# A minibinder against a pteridine pyrophosphokinase

A phenylalanine on one of the target's loops stood out in this site, lying against both of the binder's contacting helices. The target was 2-amino-4-hydroxy-6-hydroxymethyldihydropteridine pyrophosphokinase from a Saprospiraceae bacterium, and the binder had 86 residues. All structures and binding changes were computed, not measured in the lab.

Target sequence: MAIRKLFIGIGSNLGDRLHYLTSAKSQIELKFNAVPMCSSIYESEPWGFKEQEPFLNQVISVETELNPLKIWDLLFDIEKNLGRLRVLKFGPRTIDLDIILLGTMYFKNHSLTIPHPQMQRRRFVLEPLAELDCEIIHPLFSTSIKQLLIDCEDAGQITKYHHYEKQS

Starting binder: SLSPEEKEIFAEMLKKLAEVAKENGGDEKDVKELVKAAEDMQKEGFTRENLERGKNALERIVKQIKKESVRLTIKAMIKMIKALLQ

The two are predicted to dock like this:
């Protein structure tokens, strides 16, 4: 099995947002048997319904031998464990877990597309991803994450989220 | 302010939340009131009356629900309606 670097987008705008991000990362560490490398956490204004709470977003990476469908199943299960209500597609959510990149792989079926099909339009993905590795070449656009971020037309404001959390 | 499409999506979210509430212990009368308010929003657009009815139904339902993720979602929707009423 080939080992690949998996990049996961993590988001929350419902309840204790930081708790949901932390819980998701802990479940990912357990299920992937790997300590994730983590970007800074960013805060962004909600899109769609502006009356929602702001999102916290982060990108993390782990190495894995798992195929795309197994990864999707694990992330789906984590979202379910953390109370994601999928019927509210555009509403507030406890957690979002998105596959952003899996090595240099291109994968597509009716349920899953890798690289994430909207990543180039999402500053809240590109900023934290570039923090982890801005030199990655997008397999379809043949350009770096750094260049995708420069070219990104998302005018939404994001800021680094500062928090105080005791590390043991 | 919400676009006509956003208002339709919001009303659909309320109807789907009503189904989740019914499955998680929401009283049938309150769930039906929420659905009716959402249907009126789709037919008449947002009025103070139908937004208030939706909010009041959600406020009763949230007290009936044990599952925290559902309670949080209901509270967030109440907050959104309160903002729309301003």
């Amino acid at each position: 099995m080939a080992i690949r670097k998996l990049f996961i987008g993590i988001g929350s705008n419902l309840g204790d947002r930081l708790h949901y991000l932390t819980s998701a990362k802990s479940q990912i560490e357990l299920k992937f048997n790997a300590v994730p490398m983590c970007s800074s956490i960013y805060e962004s204004e909600p899109w769609g319904f502006k009356e929602q709470e702001p999102f916290l977003n982060q990108v993390i990476s782990v190495e894995t031998e798992l195929n795309p469908l197994k990864i999707w199943d694990l992330l789906f299960d984590i979202e379910k464990n953390l109370g994601r209500l999928r019927v509210l597609k555009f509403g507030p959510r406890t957690i979002d877990l998105d596959i952003i990149l899996l090595g240099t792989m291109y994968f597509k079926n009716h349920s899953l597309t890798i690289p994430h099909p909207q990543m180039q339009r999402r500053r809240f993905v590109l900023e934290p991803l570039a923090e982890l590795d801005c030199e990655i070449i997008h397999p379809l656009f043949s350009t770096s994450i750094k260049q995708l971020l420069i070219d990104c037309e998302d005018a939404g404001q994001i800021t680094k989220y500062h928090h105080y959390e005791k590390q043991s | 302010s919400l676009s006509p499409e956003e208002k339709e999506i919001f009303a659909e979210m309320l109807k789907k939340l009503a189904e989740v509430a019914k499955e998680n212990g929401g009283d049938e009368k309150d769930v039906k009131e929420l659905v009716k308010a959402a249907e009126d929003m789709q037919k008449e657009g947002f009025t103070r009356e139908n937004l208030e009815r939706g909010k009041n139904a959600l406020e009763r339902i949230v007290k009936q629900i044990k599952k925290e993720s559902v309670r949080l979602t209901i509270k967030a929707m109440i907050k959104m309606i309160k903002a729309l009423l301003q």

That phenylalanine, target F49, met binder L2, I9, F10, M13 and M80. Helix 1 also lay along target V87 to G91, while helix 4 reached from L14 and L85 to E51 and E53. Each mutant was compared with the reference, the best design up to that point.

## Around F49 and the acidic edge

F10->Y + A76->Q seemed to diminish predicted affinity. Binder F10 had rested on target F49, and A76 on P92. The mutant could not be placed with confidence. Both substitutions added size and polarity at nonpolar contacts, and either may have been responsible.

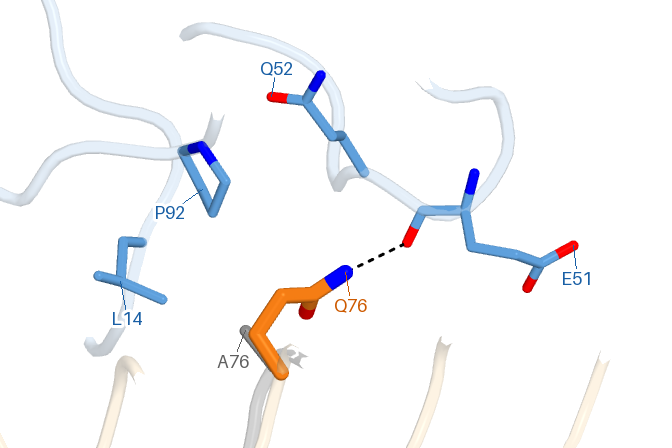
A76->Q near target L14, E51, Q52 and P92, with the old side chain gray, the new one orange and target residues blue. The close-ups each come from a single predicted structure, whose polar contacts are dashed; the text follows the consensus of the predictions, so the two can differ.

Variant M13->S + L17->Y behaved in the model as a binder equivalent to the reference. M13 had touched target F49, L88, F90 and G91, whereas serine kept only L88. L17 had grazed L88, and tyrosine settled against V87. Binder M80 gained L88 and P92 but lost E51, while I9 lost F49 and F90. The gains and losses may have cancelled, and the pair was not kept.

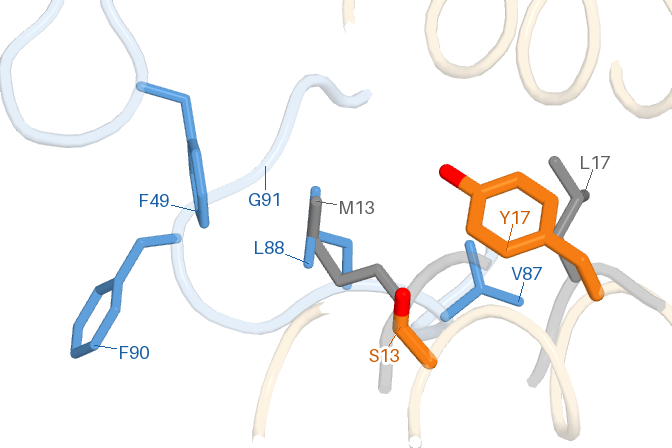
M13->S + L17->Y with target F49, V87, L88, F90 and G91.

K79->R was predicted to be an affinity-neutral change. The lysine had formed a salt bridge with target E53, which arginine hardly reached. This suggested that the bridge contributed little, or that keeping a positive charge nearby was enough. K79 stayed.

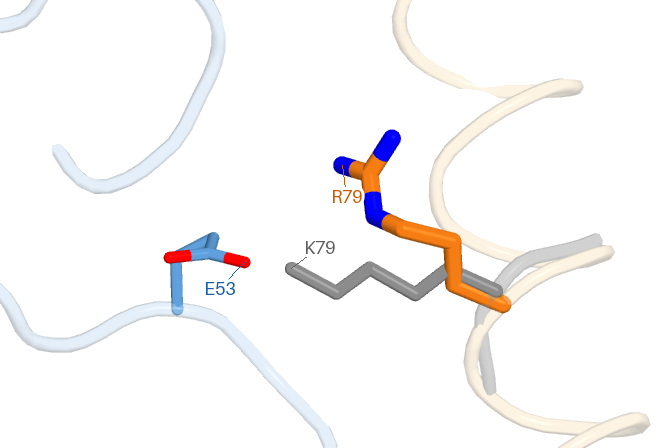
K79->R beside target E53.

## L85, V87 and the L14 patch

Once V70->F was introduced, the binder became weaker in the model. Both side chains lay against target L85, so the ring found no new partner, and binder M13 lost its contact with G91. The added bulk may have nudged the binder out of position.

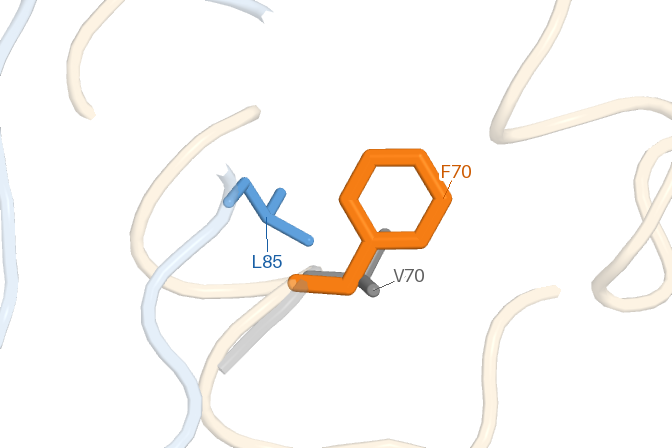
V70->F beside target L85.

The K16->F mutant's predicted affinity probably sank below the reference. Binder K16 had leaned on target V87, as lysine can through its hydrocarbon stem. With phenylalanine, no reliable arrangement emerged, so the contacts could not explain the decline.

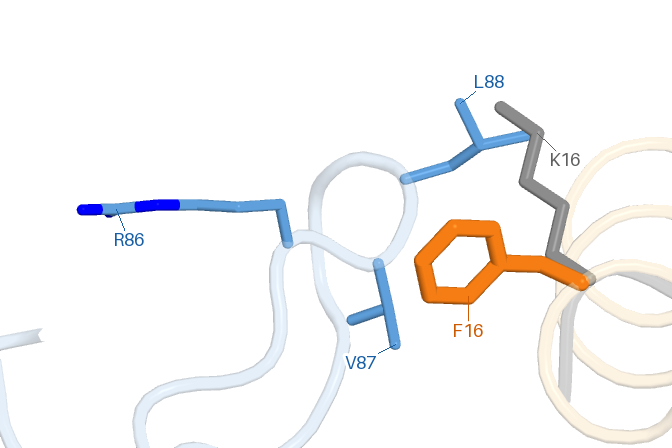
K16->F near target R86, V87 and L88.

L72->V seemed to diminish computed affinity sharply. L72, on helix 4, had nestled against target L14, G15 and Y20, and the mutant's placement was uncertain. Valine is shorter and less favorable in a helix, so it may have supported this patch poorly.

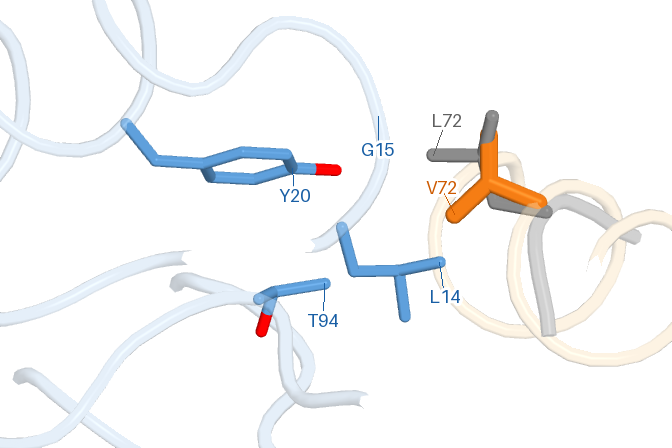
L72->V near target L14, G15, Y20 and T94.

Variant F10->Y + K16->M was modelled as a compromised binder. The original residues had touched target F49 and V87, respectively, and again no trustworthy complex emerged. Y10 had now appeared in two weaker mutants, but never alone, so its share of the loss remained unknown.

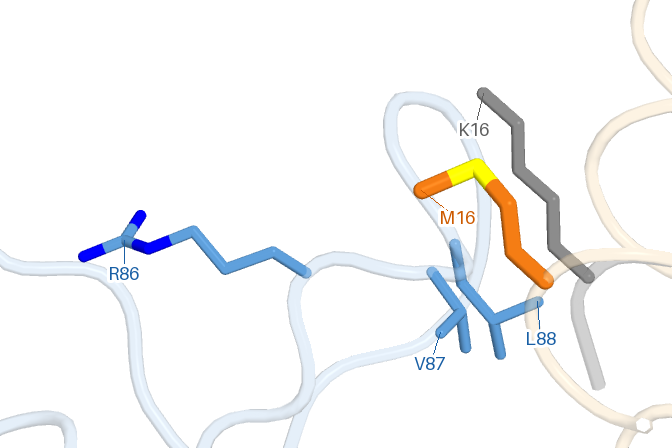
K16->M near target R86, V87 and L88.

## Helix 1 along the V87 to G91 loop

M13->G was predicted to be a strongly affinity-enhancing change. Glycine gave up methionine's contacts with F49, F90 and G91 and only brushed V87 and L88. However, binder F10, M77 and M80 all gained contact with target L88. Removing the side chain apparently let that leucine settle among them.

Serine here had also let M80 reach L88, without a net benefit, perhaps because it left less room or because Y17 offset the gain. The G13 mutant became the reference.

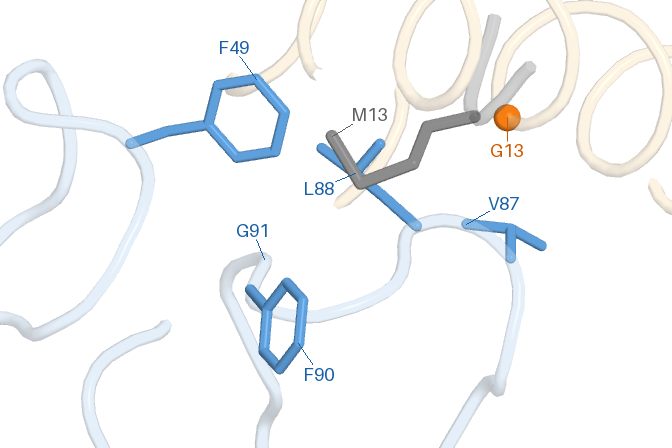
M13->G with target F49, V87, L88, F90 and G91.

Once L17->R was introduced, the binder became much weaker in the prediction. Leucine had only skimmed target V87, whereas arginine hydrogen-bonded to its backbone. Binder T73 and M77 also gained V87, and L84 gained E51, but K16 lost V87, V20 lost L85 and S69 lost G83. The new bond seemingly came with a costly rearrangement, and L17 stayed.

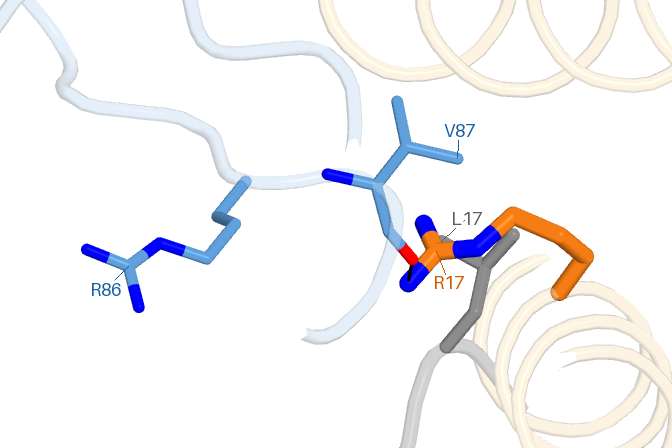
L17->R beside target R86 and V87.

## The two ends of helix 4

With L2->V + A83->V, predicted affinity probably fell below the reference. Binder L2 had covered target F49, but the shorter valine only grazed E51. V83 touched E51 just as alanine had. Losing the F49 contact was a plausible cause, although the substitutions were not separated.

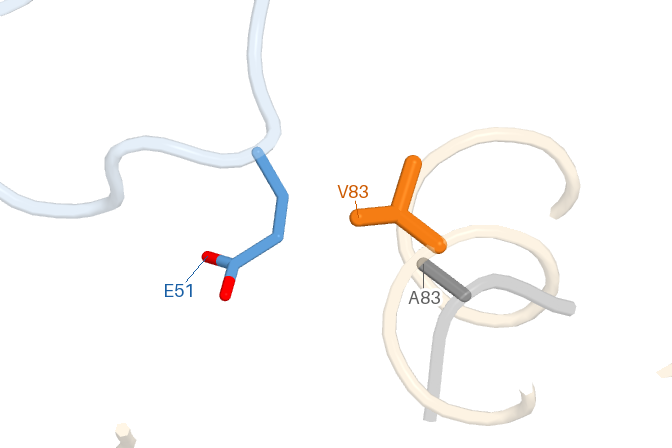
A83->V beside target E51.

L2->Q + A83->R seemed to leave computed affinity intact. Q2 traded F49 for a hydrogen bond to target E51. R83 kept alanine's contact with E51, bonded to its backbone and formed a salt bridge with E53. Binder L84 gained E51, while V20 lost L85. The polar pairings suited this acidic edge but may only have repaid the lost nonpolar contacts, and the reference stood.

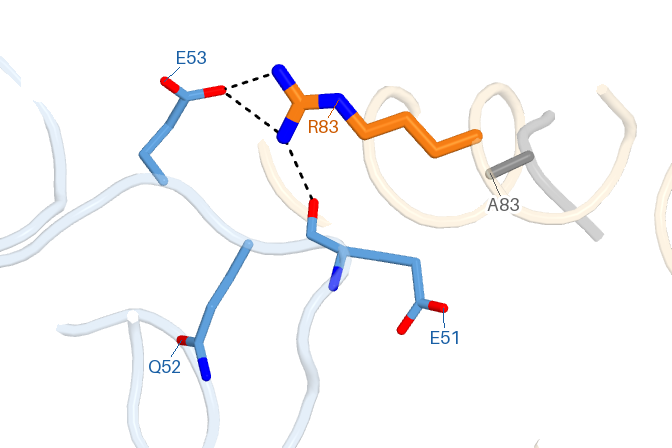
A83->R with target E51, Q52 and E53.

Variant K16->A + L72->F behaved as a poorer binder in the model. A16 still touched target V87, and F72 still touched L14 and G15, so the contacts offered no explanation. Neither a smaller nor a larger replacement for L72 had helped, though here the loss could have come from A16.

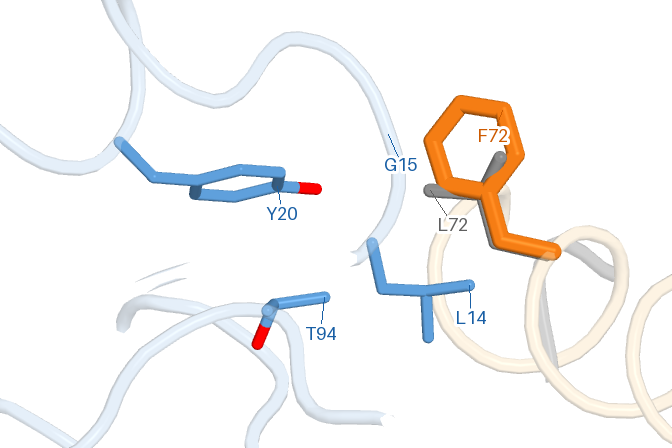
L72->F near target L14, G15, Y20 and T94.

## The F49 and F90 rings

E6->L was predicted to be an affinity-enhancing change. The binder's glutamate had scarcely reached target F49, whereas leucine fitted against both G48 and F49. Exchanging a charge for a hydrocarbon side chain probably buried this aromatic surface better. L6 joined G13 in the reference.

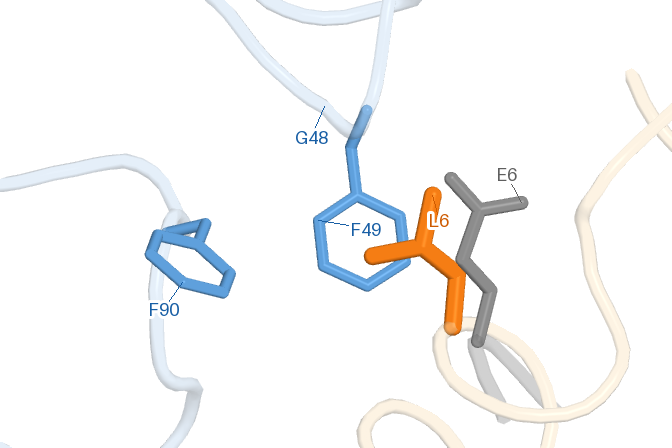
E6->L with target G48, F49 and F90.

Once I9->D + T73->M was introduced, the binder became tighter in the prediction. D9 kept isoleucine's contacts with target F49, K89 and F90, added L88, and hydrogen-bonded to the backbone of K89 and F90. A carboxylate is well suited to a loop's exposed amide groups. M73 kept threonine's contact with L85 and extended to the nonpolar V87 and P92.

Binder E5 and L6 also gained F90, while F10 lost L88, V70 lost L85 and S69 lost a backbone hydrogen bond to G83. Neither substitution could be credited alone, and both entered the reference.

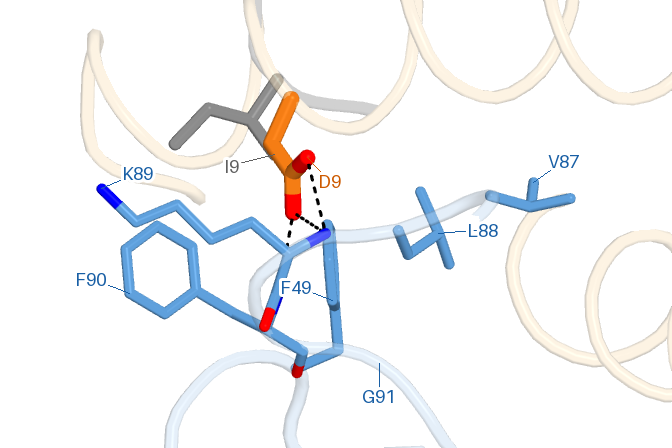
I9->D with target F49, V87, L88, K89, F90 and G91.

The L6->N + A83->V mutant's predicted affinity probably dropped far below the reference. L6 had spanned target G48, F49 and F90, but asparagine retained only F49. Binder E5 lost F90 and D9 lost F49 and L88, although A76 gained P92. V83 still touched E51. The losses clustered around position 6, suggesting a need for a nonpolar residue there, though V83 may have contributed.

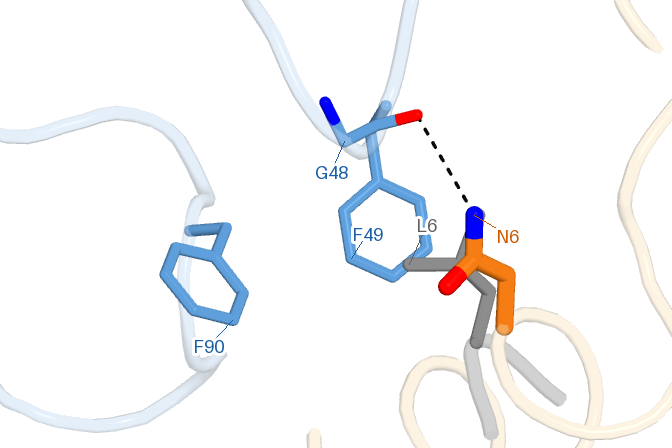
L6->N with target G48, F49 and F90.

## What the target wanted

The best design carried E6->L + I9->D + M13->G + T73->M. Its modelled interface was confident, and its predicted binding was far better than the starting binder's.

Final binder: SLSPELKEDFAEGLKKLAEVAKENGGDEKDVKELVKAAEDMQKEGFTRENLERGKNALERIVKQIKKESVRLMIKAMIKMIKALLQ

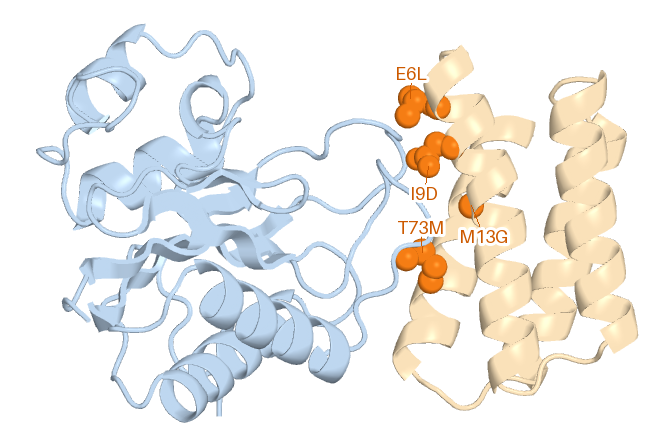
The whole final complex, with the target pale blue, the binder pale orange and side chains that differ from the start as orange spheres.

The predictions favored nonpolar cover for target F49 and F90, with leucine at binder position 6 and L2, F10 and M80 around F49. They favored glycine at 13, apparently leaving room for target L88 to meet M77 and M80. As a pair, they favored aspartate at 9 against the loop backbone and methionine at 73 across L85, V87 and P92. Leucine remained the preferred residue at 72, against L14 and G15, as did lysine at 16, against V87.

They argued against valine at 72, phenylalanine at 16 or 70 and arginine at 17, and less directly against a polar residue at 6. Arginine at 79 or 83 was tolerated beside target E51 and E53, but neither mutant showed a predicted gain.